Researcher: The target is L-2-amino-thiazoline-4-carboxylic acid hydrolase from Alphaproteobacteria, possibly just one domain of it: MDDFRKLLRDAMKSRAMVYEAAFDEMRKEIGDGKAREIMARTIYRRGAAIAHNFAPHAPADLAGLRDAFLKFIPDAEAQFGPEVVRCTDEVLEIRFHTCPLKEAWMEAKLPVETVETLCELAGSVDKGTFETAGFDIEVDTWKPGRSTCCHLTITPGRPAPAAAL

The starting design is a 70-residue minibinder: NPYGFDSNIEKQIEIVRRHPGQTKKLLKNFGLIPEDVDEDDDDISEKEVRKAVALIFELAFGFPFNFLLQ

The predicted pose of the binder on its target:
């Protein structure tokens, strides 16, 4: 890995360790359930804050969404190994083969259940981004024993309801 | 450092300057410089370097998609 790519990856690993520290401190103070709720809402909110970059493609331009999303991932191929599994008028399915965040948590030797939890919380960013942009999304995050990381399934959003006559 | 993001700005500037094409591609993809900037042009401005370093810090303390909204 060249030093530019390493700098990007180390930056993302730093964020991963901030997430871990924040979750652990909250979990100790207010319990696991509340800590999960707050972290998920926090990360969702950050995702929602960038949704405007993708809103021009909503509710149904999945090909345009694919191109815009992969372009905004920093050094996507090298850092995350994205694979477009399907891209049709009805579904955009993207599989990520690696993740700097998960890598950081595994390197920290956290329990695998903790890594699974942190991956799930971090996946809230994709829900926040694409739901707010006007799409439906399912985020299937890494679990122990799985060779791949996040799997995103994005479908056209619902048009605004017709105005009452 | 087990996960040491090195915050030494001069080191980061040096790294960014050694990779003008990758830096420009990153900045273009994040909408921070015009899309018509030539990634094969090794000439990189101080402003472009500073934007890249700022973006890398945002990646370190926010999610990548968040930098566009800050």
């Amino acid at each position: 890995m060249d030093d530019f790519r390493k700098l990007l990856r180390d930056a993302m690993k730093s964020r991963a360790m901030v997430y871990e520290a924040a979750f652990d401190e909250m979990r100790k103070e207010i319990g696991d359930g509340k800590a999960r709720e707050i972290m998920a809402r926090t990360i969702y909110r950050r995702g929602a804050a960038i949704a405007h970059n993708f809103a021009p493609h909503a509710p149904a331009d999945l090909a345009g969404l694919r191109d815009a999303f992969l372009k905004f991932i920093p050094d996507a191929e090298a850092q995350f190994g994205p694979e477009v599994v399907r891209c049709t008028d009805e579904v955009l399915e993207i599989r990520f083969h690696t993740c700097p965040l998960k890598e950081a948590w595994m390197e920290a030797k956290l329990p695998v259940e903790t890594v699974e939890t942190l991956c799930e919380l971090a996946g809230s960013v994709d829900k926040g981004t694409f739901e707010t942009a006007g799409f439906d999304i399912e985020v299937d995050t890494w679990k122990p024993g799985r060779s791949t990381c996040c799997h995103l399934t994005i479908t056209p959003g619902r048009p605004a309801p017709a105005a009452a006559l | 450092n087990p996960y040491g993001f090195d915050s030494n700005i001069e080191k980061q500037i040096e790294i960014v300057r050694r990779h003008p094409g990758q830096t420009k591609k990153l900045l273009k993809n994040f909408g921070l410089i015009p899309e018509d900037v030539d990634e094969d042009d090794d000439d990189i401005s101080e402003k472009e370097v500073r934007k890249a370093v700022a973006l890398i810090f945002e990646l370190a303390f926010g999610f990548p998609f968040n930098f566009l909204l800050q």

How does it sit?

Modeller: Every structure here, like every gain, loss or tie, is computed rather than measured. The binder lies along the target's first helix. Binder Phe5, Gln12, Ile15, Ile56 and Ala60 cover the stretch around target Leu7 and Ala11, while binder Arg18, His19 and Gln22 meet target Asp2, Asp3 and Phe4. The binder's second helix reaches another patch, formed by target Lys71, Phe72 and Pro74. Each variant is compared with the reference, the best design so far.

Researcher: What does Arg18Lys do? Binder Arg18, in the first helix, forms a salt bridge with target Asp3.

Modeller: The variant ranks about the same. Lysine keeps the bridge, so either positive side chain seems to serve.

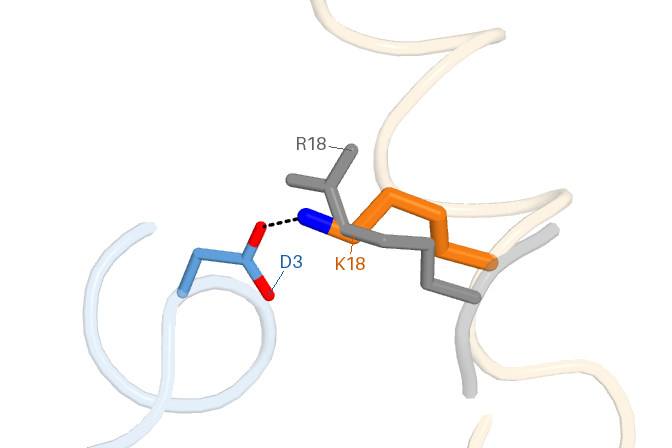
Arg18Lys beside target Asp3, with the old side chain gray, the new one orange and target residues blue. The close-ups each come from a single predicted structure, whose polar contacts are dashed; the description keeps to bonds found in a majority of the models.

Researcher: Binder His19, in a loop, rests against target Asp2 and Phe4 and hydrogen-bonds to Asp3. What about His19Ile?

Modeller: It is expected to be a far weaker binder. No reliable pose emerges, so there are no new contacts to interpret. Possibly a side chain that branches next to the backbone fits poorly where a flat ring lay.

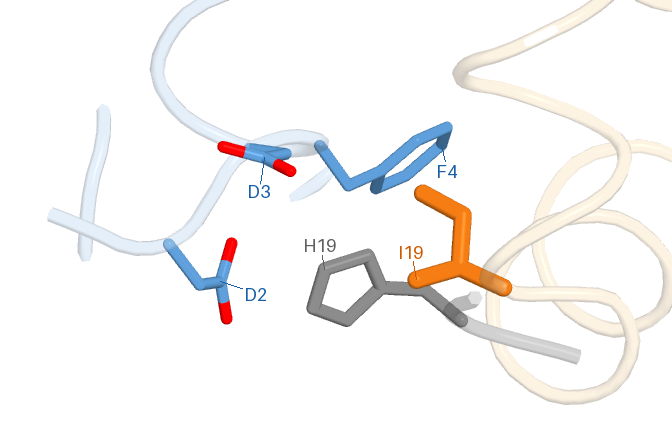
His19Ile with target Asp2, Asp3 and Phe4.

Researcher: And Glu10Ala? Binder Glu10, in the first helix, has no consistent contact with the target.

Modeller: The ranking hardly moves. Alanine makes no steady contact either, so this charge appears dispensable.

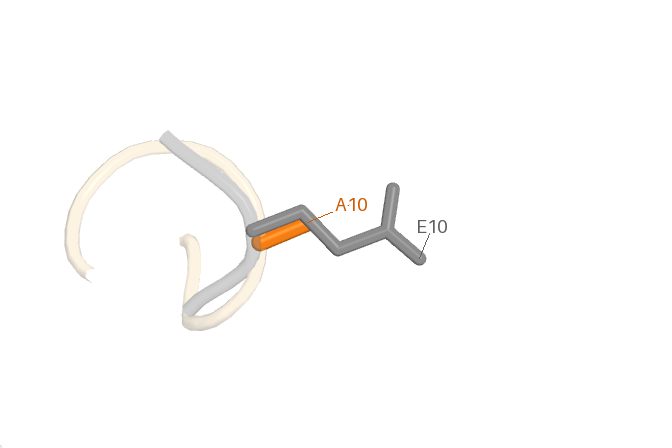
Glu10Ala, with no target residue near enough to draw.

Researcher: Phe67Met changes a loop residue near the binder's C-terminus, also without a lasting target contact.

Modeller: It ranks level with the reference. Methionine likewise stays off the interface, which probably explains the tie.

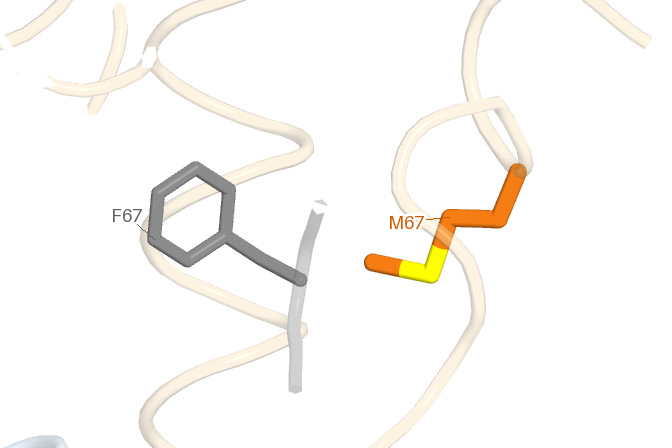
Phe67Met, with the old binder laid onto the new pose and no target residue near enough to draw.

Researcher: Binder Gln12, in the first helix, leans on target Leu7. How does Gln12Lys fare?

Modeller: No better and no worse. Lysine still meets Leu7, presumably through its carbon chain. Binder Tyr3 picks up target Lys13 and Ala104, while binder Phe5 loses target Asp10. The starting design remains the reference.

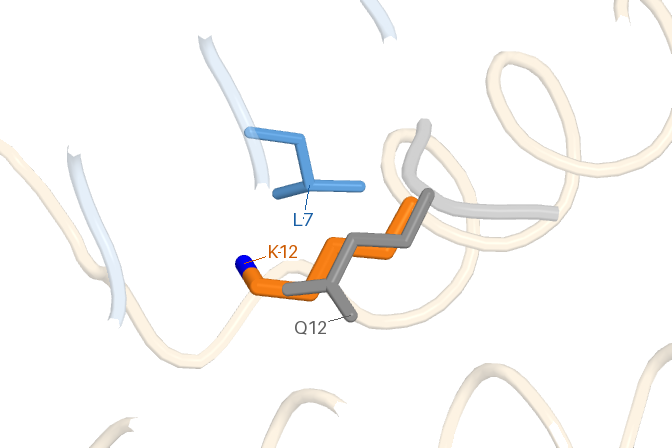
Gln12Lys against target Leu7.

Researcher: In the binder's second helix, Asn29 touches target Lys71. What happens with Asn29His?

Modeller: That ranks far worse. Histidine touches target Lys71, Phe72, Ile73 and Pro74, hydrogen-bonding to the backbone of the first three. But binder Leu26 trades target Pro74 for Phe4, binder Phe30 leaves target Phe72, and binder Glu35 loses its salt bridge to Lys71. The larger ring seems to make its contacts at its neighbours' expense.

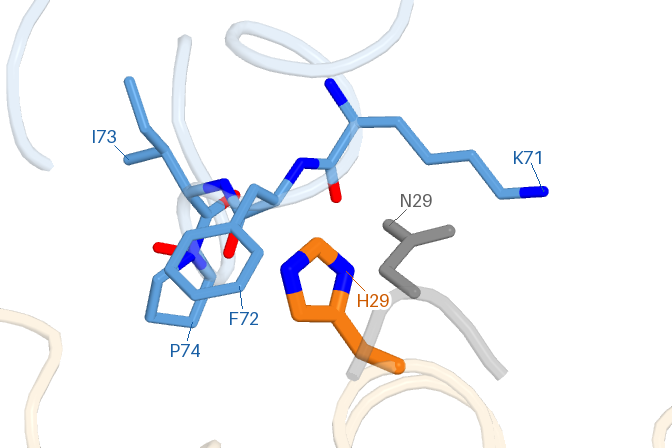
Asn29His with target Lys71, Phe72, Ile73 and Pro74.

Researcher: Gly4Asn falls in the binder's N-terminal loop, where the glycine only grazes target Asp10.

Modeller: This variant is expected to be a stronger binder and becomes the reference. Asparagine itself just brushes target Lys6 and Asp10. The new contacts lie further along the loop: binder Asn1 makes a backbone hydrogen bond with target Glu107, and binder Pro2 settles against target Ala104 and Glu107. Replacing flexible glycine may help hold the loop in that position.

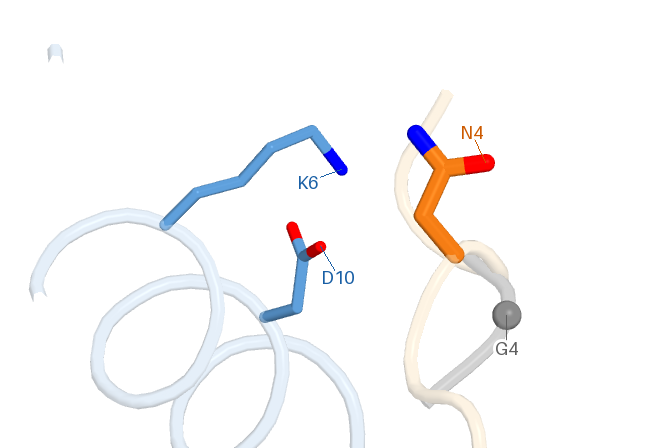
Gly4Asn near target Lys6 and Asp10.

Researcher: Binder Pro2 now nestles among target Met17, Ala104, Glu107 and Ala108. What comes of Pro2Ser?

Modeller: A worse ranking. Serine scarcely reaches Glu107, and binder Asn1 loses its hydrogen bond there, although binder Tyr3 gains target Lys13 and Ser14. Proline's rigid, nonpolar ring probably both fills this mostly hydrophobic patch and steadies the loop.

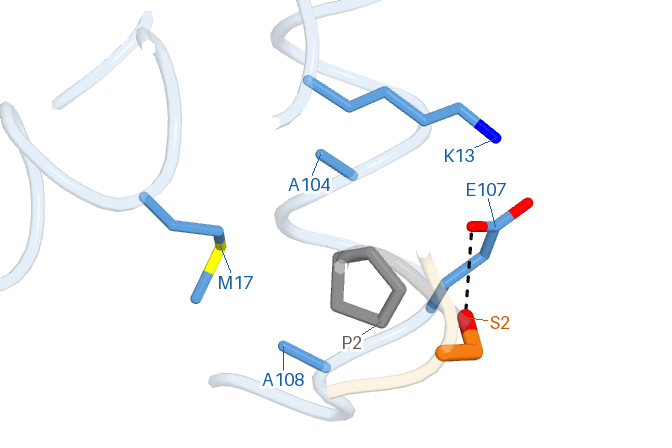
Pro2Ser with target Lys13, Met17, Ala104, Glu107 and Ala108.

Researcher: Binder Gln22, in the second helix, hydrogen-bonds to target Asp2 and lies against target Phe4. How about Gln22Ile?

Modeller: The expectation is a much weaker binder. Isoleucine keeps the Phe4 contact, which binder Leu26 now shares, but loses Asp2. The missing hydrogen bond need not be the cause, since a short, branched side chain may simply fit badly where a long, flexible one sat.

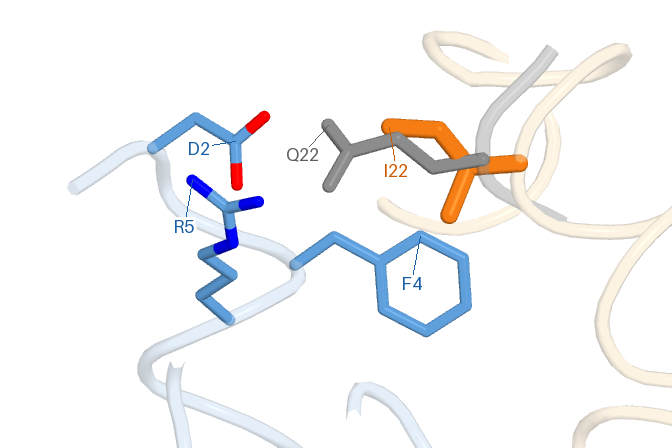
Gln22Ile with target Asp2, Phe4 and Arg5.

Researcher: Phe30Gln is in the same helix, where the binder's ring sits against target Phe72 and Pro74.

Modeller: It ranks better, so the reference now carries Gly4Asn/Phe30Gln. Glutamine gives up Pro74, stays against Phe72 and hydrogen-bonds to that residue's backbone. A slimmer, more flexible side chain may suit this spot better than a bulky ring, and how much the bond adds is uncertain.

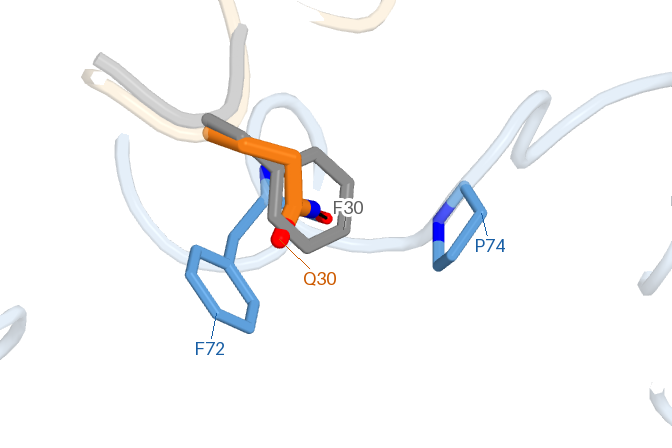
Phe30Gln beside target Phe72 and Pro74.

Researcher: Binder Asn4 has only glancing contact with target Lys6 and Asp10. What does Asn4Phe do?

Modeller: It is expected to be a weaker binder. The new ring only skims Asp10. Meanwhile binder Asn1 loses its bond to target Glu107, and binder Pro2 slips off target Met17 and Ala104. This suggests that position 4 matters through the loop's placement, and that not every replacement for glycine will do.

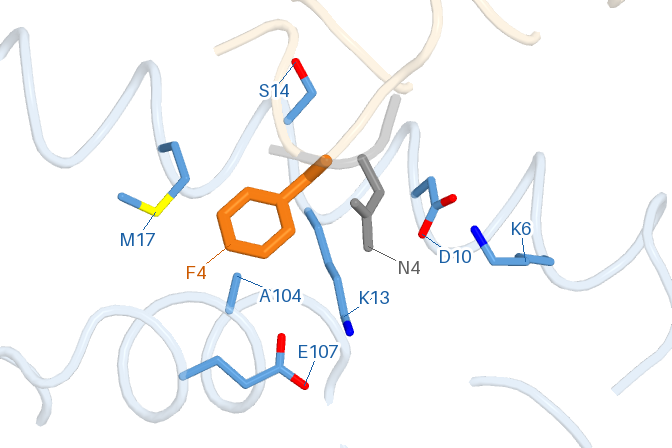
Asn4Phe with target Lys6, Asp10, Lys13, Ser14, Met17, Ala104 and Glu107.

Researcher: What about Asn29Ile, replacing the binder asparagine that touches target Lys71?

Modeller: The variant ranks much worse. Isoleucine meets both Lys71 and Phe72 of the target, so the contacts alone don't explain the drop. Taken with histidine, it hints that this site tolerates neither extra bulk nor a nonpolar branch.

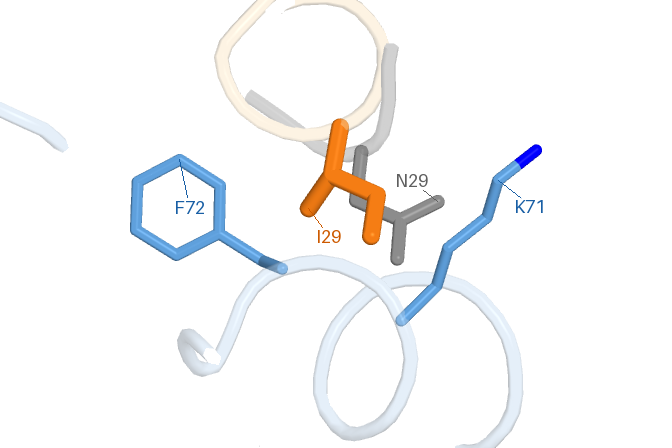
Asn29Ile with target Lys71 and Phe72.

Researcher: Binder Gln30 touches target Phe72 and bonds to its backbone. How does Gln30Met compare?

Modeller: The two rank about equally, and glutamine stays. Methionine keeps the Phe72 contact without the hydrogen bond, and binder Leu26 gains target Leu8. A long, unbranched shape may therefore count for more than the bond.

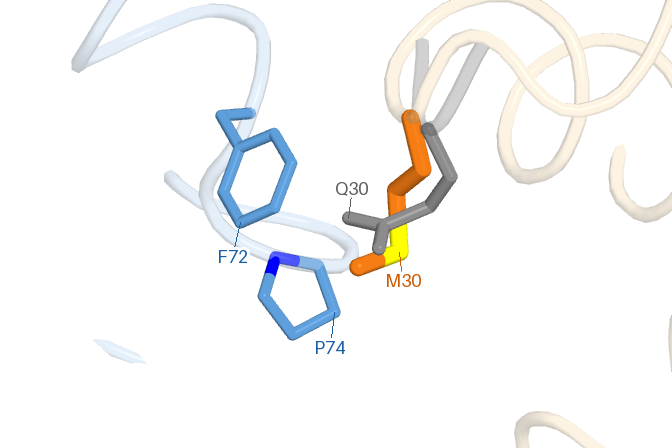
Gln30Met beside target Phe72 and Pro74.

Researcher: And Pro2Ser with Gln30 in place? The binder's proline still contacts target Met17, Ala104, Glu107 and Ala108.

Modeller: Again it is expected to be a weaker binder. Serine hardly touches Glu107, and binder Asn1 loses its bond. Binder Tyr3 gains target Lys13, but that apparently cannot replace the proline's packing.

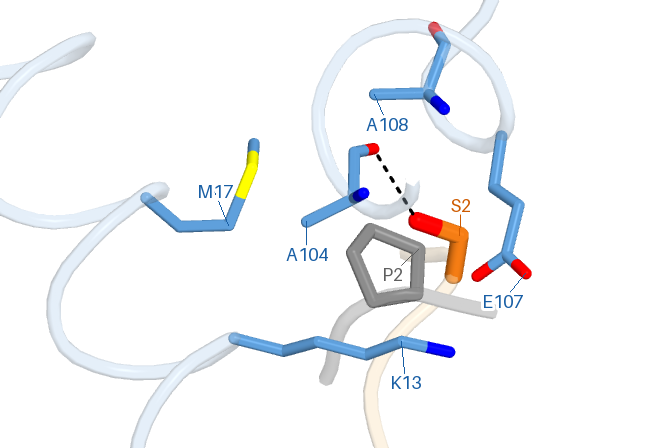
Pro2Ser amid target Lys13, Met17, Ala104, Glu107 and Ala108.

Researcher: Gln12Lys also comes up on this reference, where binder Gln12 still leans on target Leu7.

Modeller: Its rank is essentially unchanged. Lysine holds the Leu7 contact, binder Asn4 moves against target Asp10, and binder Ile56 meets target Leu8. These small shifts bring no clear benefit.

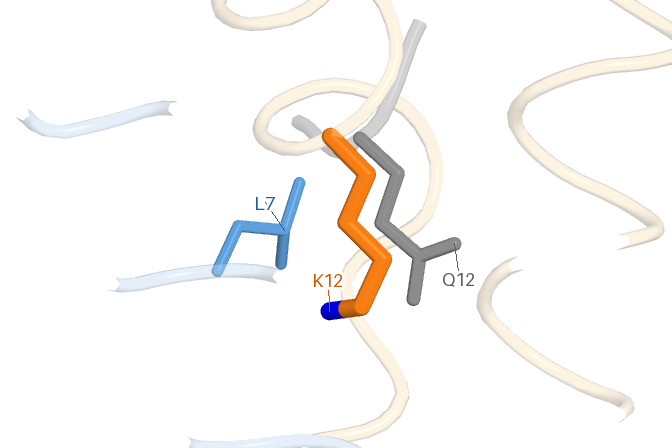
Gln12Lys next to target Leu7.

Researcher: What if Gln12Asn shortens that side chain beside target Leu7?

Modeller: It ranks neither better nor worse. Asparagine still reaches Leu7, and binder Asn4 again gains target Asp10. The contact seems to demand no particular length or charge among these residues.

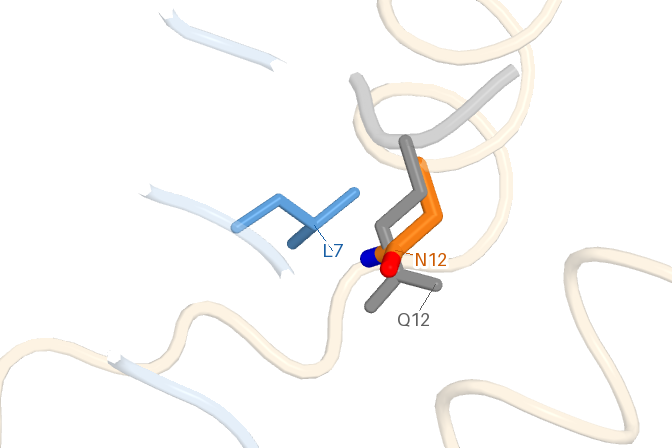
Gln12Asn next to target Leu7.

Researcher: In the current reference, binder Gln22 rests on target Phe4 without the Asp2 bond. What does Gln22Met give?

Modeller: A similar ranking. Methionine keeps Phe4 and adds target Arg5. Since a nonpolar residue is tolerated, isoleucine's trouble more likely came from its shape.

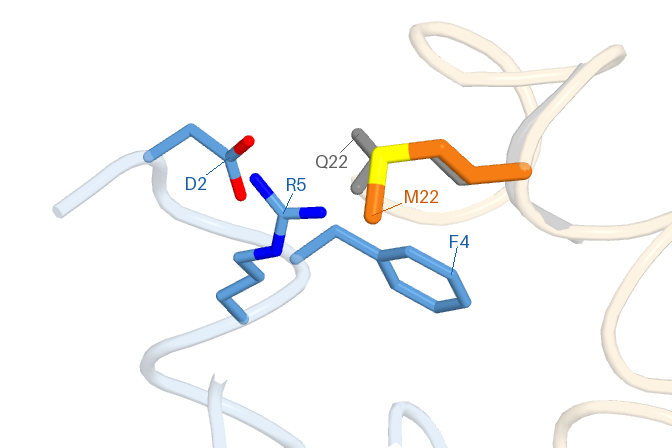
Gln22Met with target Asp2, Phe4 and Arg5.

Researcher: His19Phe replaces the binder ring that touches target Asp2 and Phe4 and hydrogen-bonds to Asp3.

Modeller: It is expected to be about as strong a binder. Phenylalanine touches all three without the bond. Binder Arg18 adds packing against Asp3, and binder Thr23 and Leu26 reach target Phe4. Set beside isoleucine, this points to the flat ring as the useful feature.

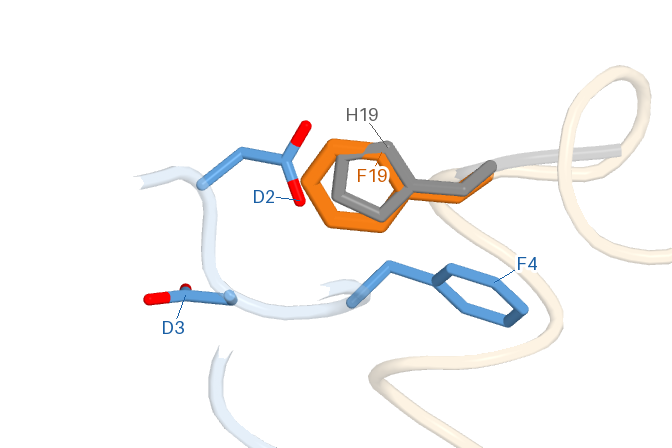
His19Phe with target Asp2, Asp3 and Phe4.

Researcher: How does Asn29Asp fare where binder Asn29 meets target Lys71?

Modeller: It ranks alongside the reference, which stays as it is. Aspartate keeps the contact and adds a salt bridge to Lys71. Its small, asparagine-like shape probably preserves the fit. The bridge brings no evident gain, perhaps because binder Glu35 already pairs with that lysine in the reference.

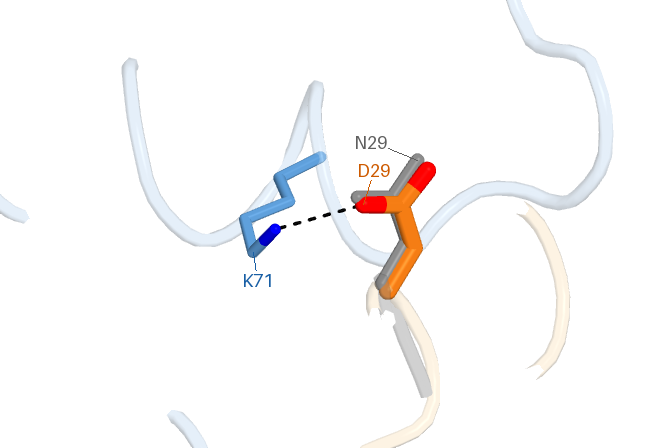
Asn29Asp beside target Lys71.

Researcher: Which design comes out best overall?

Modeller: The one carrying Gly4Asn/Phe30Gln, which ranks far better than the start and has a confidently predicted interface. Its sequence is: NPYNFDSNIEKQIEIVRRHPGQTKKLLKNQGLIPEDVDEDDDDISEKEVRKAVALIFELAFGFPFNFLLQ

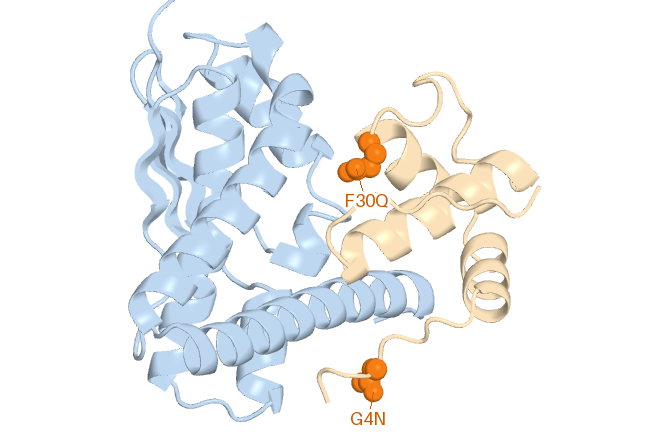
The whole final complex, with the target pale blue, the binder pale orange and the side chains that differ from the start as orange spheres.

Researcher: So what does this target want from a binder?

Modeller: The predictions favor an N-terminal loop anchored by binder Pro2 against target Met17, Ala104, Glu107 and Ala108, with asparagine at binder position 4. Around target Asp2, Asp3 and Phe4, they favor a flat ring at binder position 19 and a long, unbranched side chain at 22, while arginine and lysine serve equally at 18. By target Lys71 and Phe72, they favor small, polar asparagine or aspartate at binder position 29 and flexible glutamine or methionine at 30.

Binder Phe5, Ile15, Ile56, Leu59 and Ala60 supply much of the remaining packing, and Glu35 a salt bridge, but no variant tests them. Positions 10, 12 and 67 tolerate the edits tried. The predictions argue against isoleucine at 19, 22 or 29, histidine at 29, serine at 2, and phenylalanine at 4 or 30. Overall, they favor a side chain whose shape fits and preserves its neighbours' contacts over one that merely adds bonds.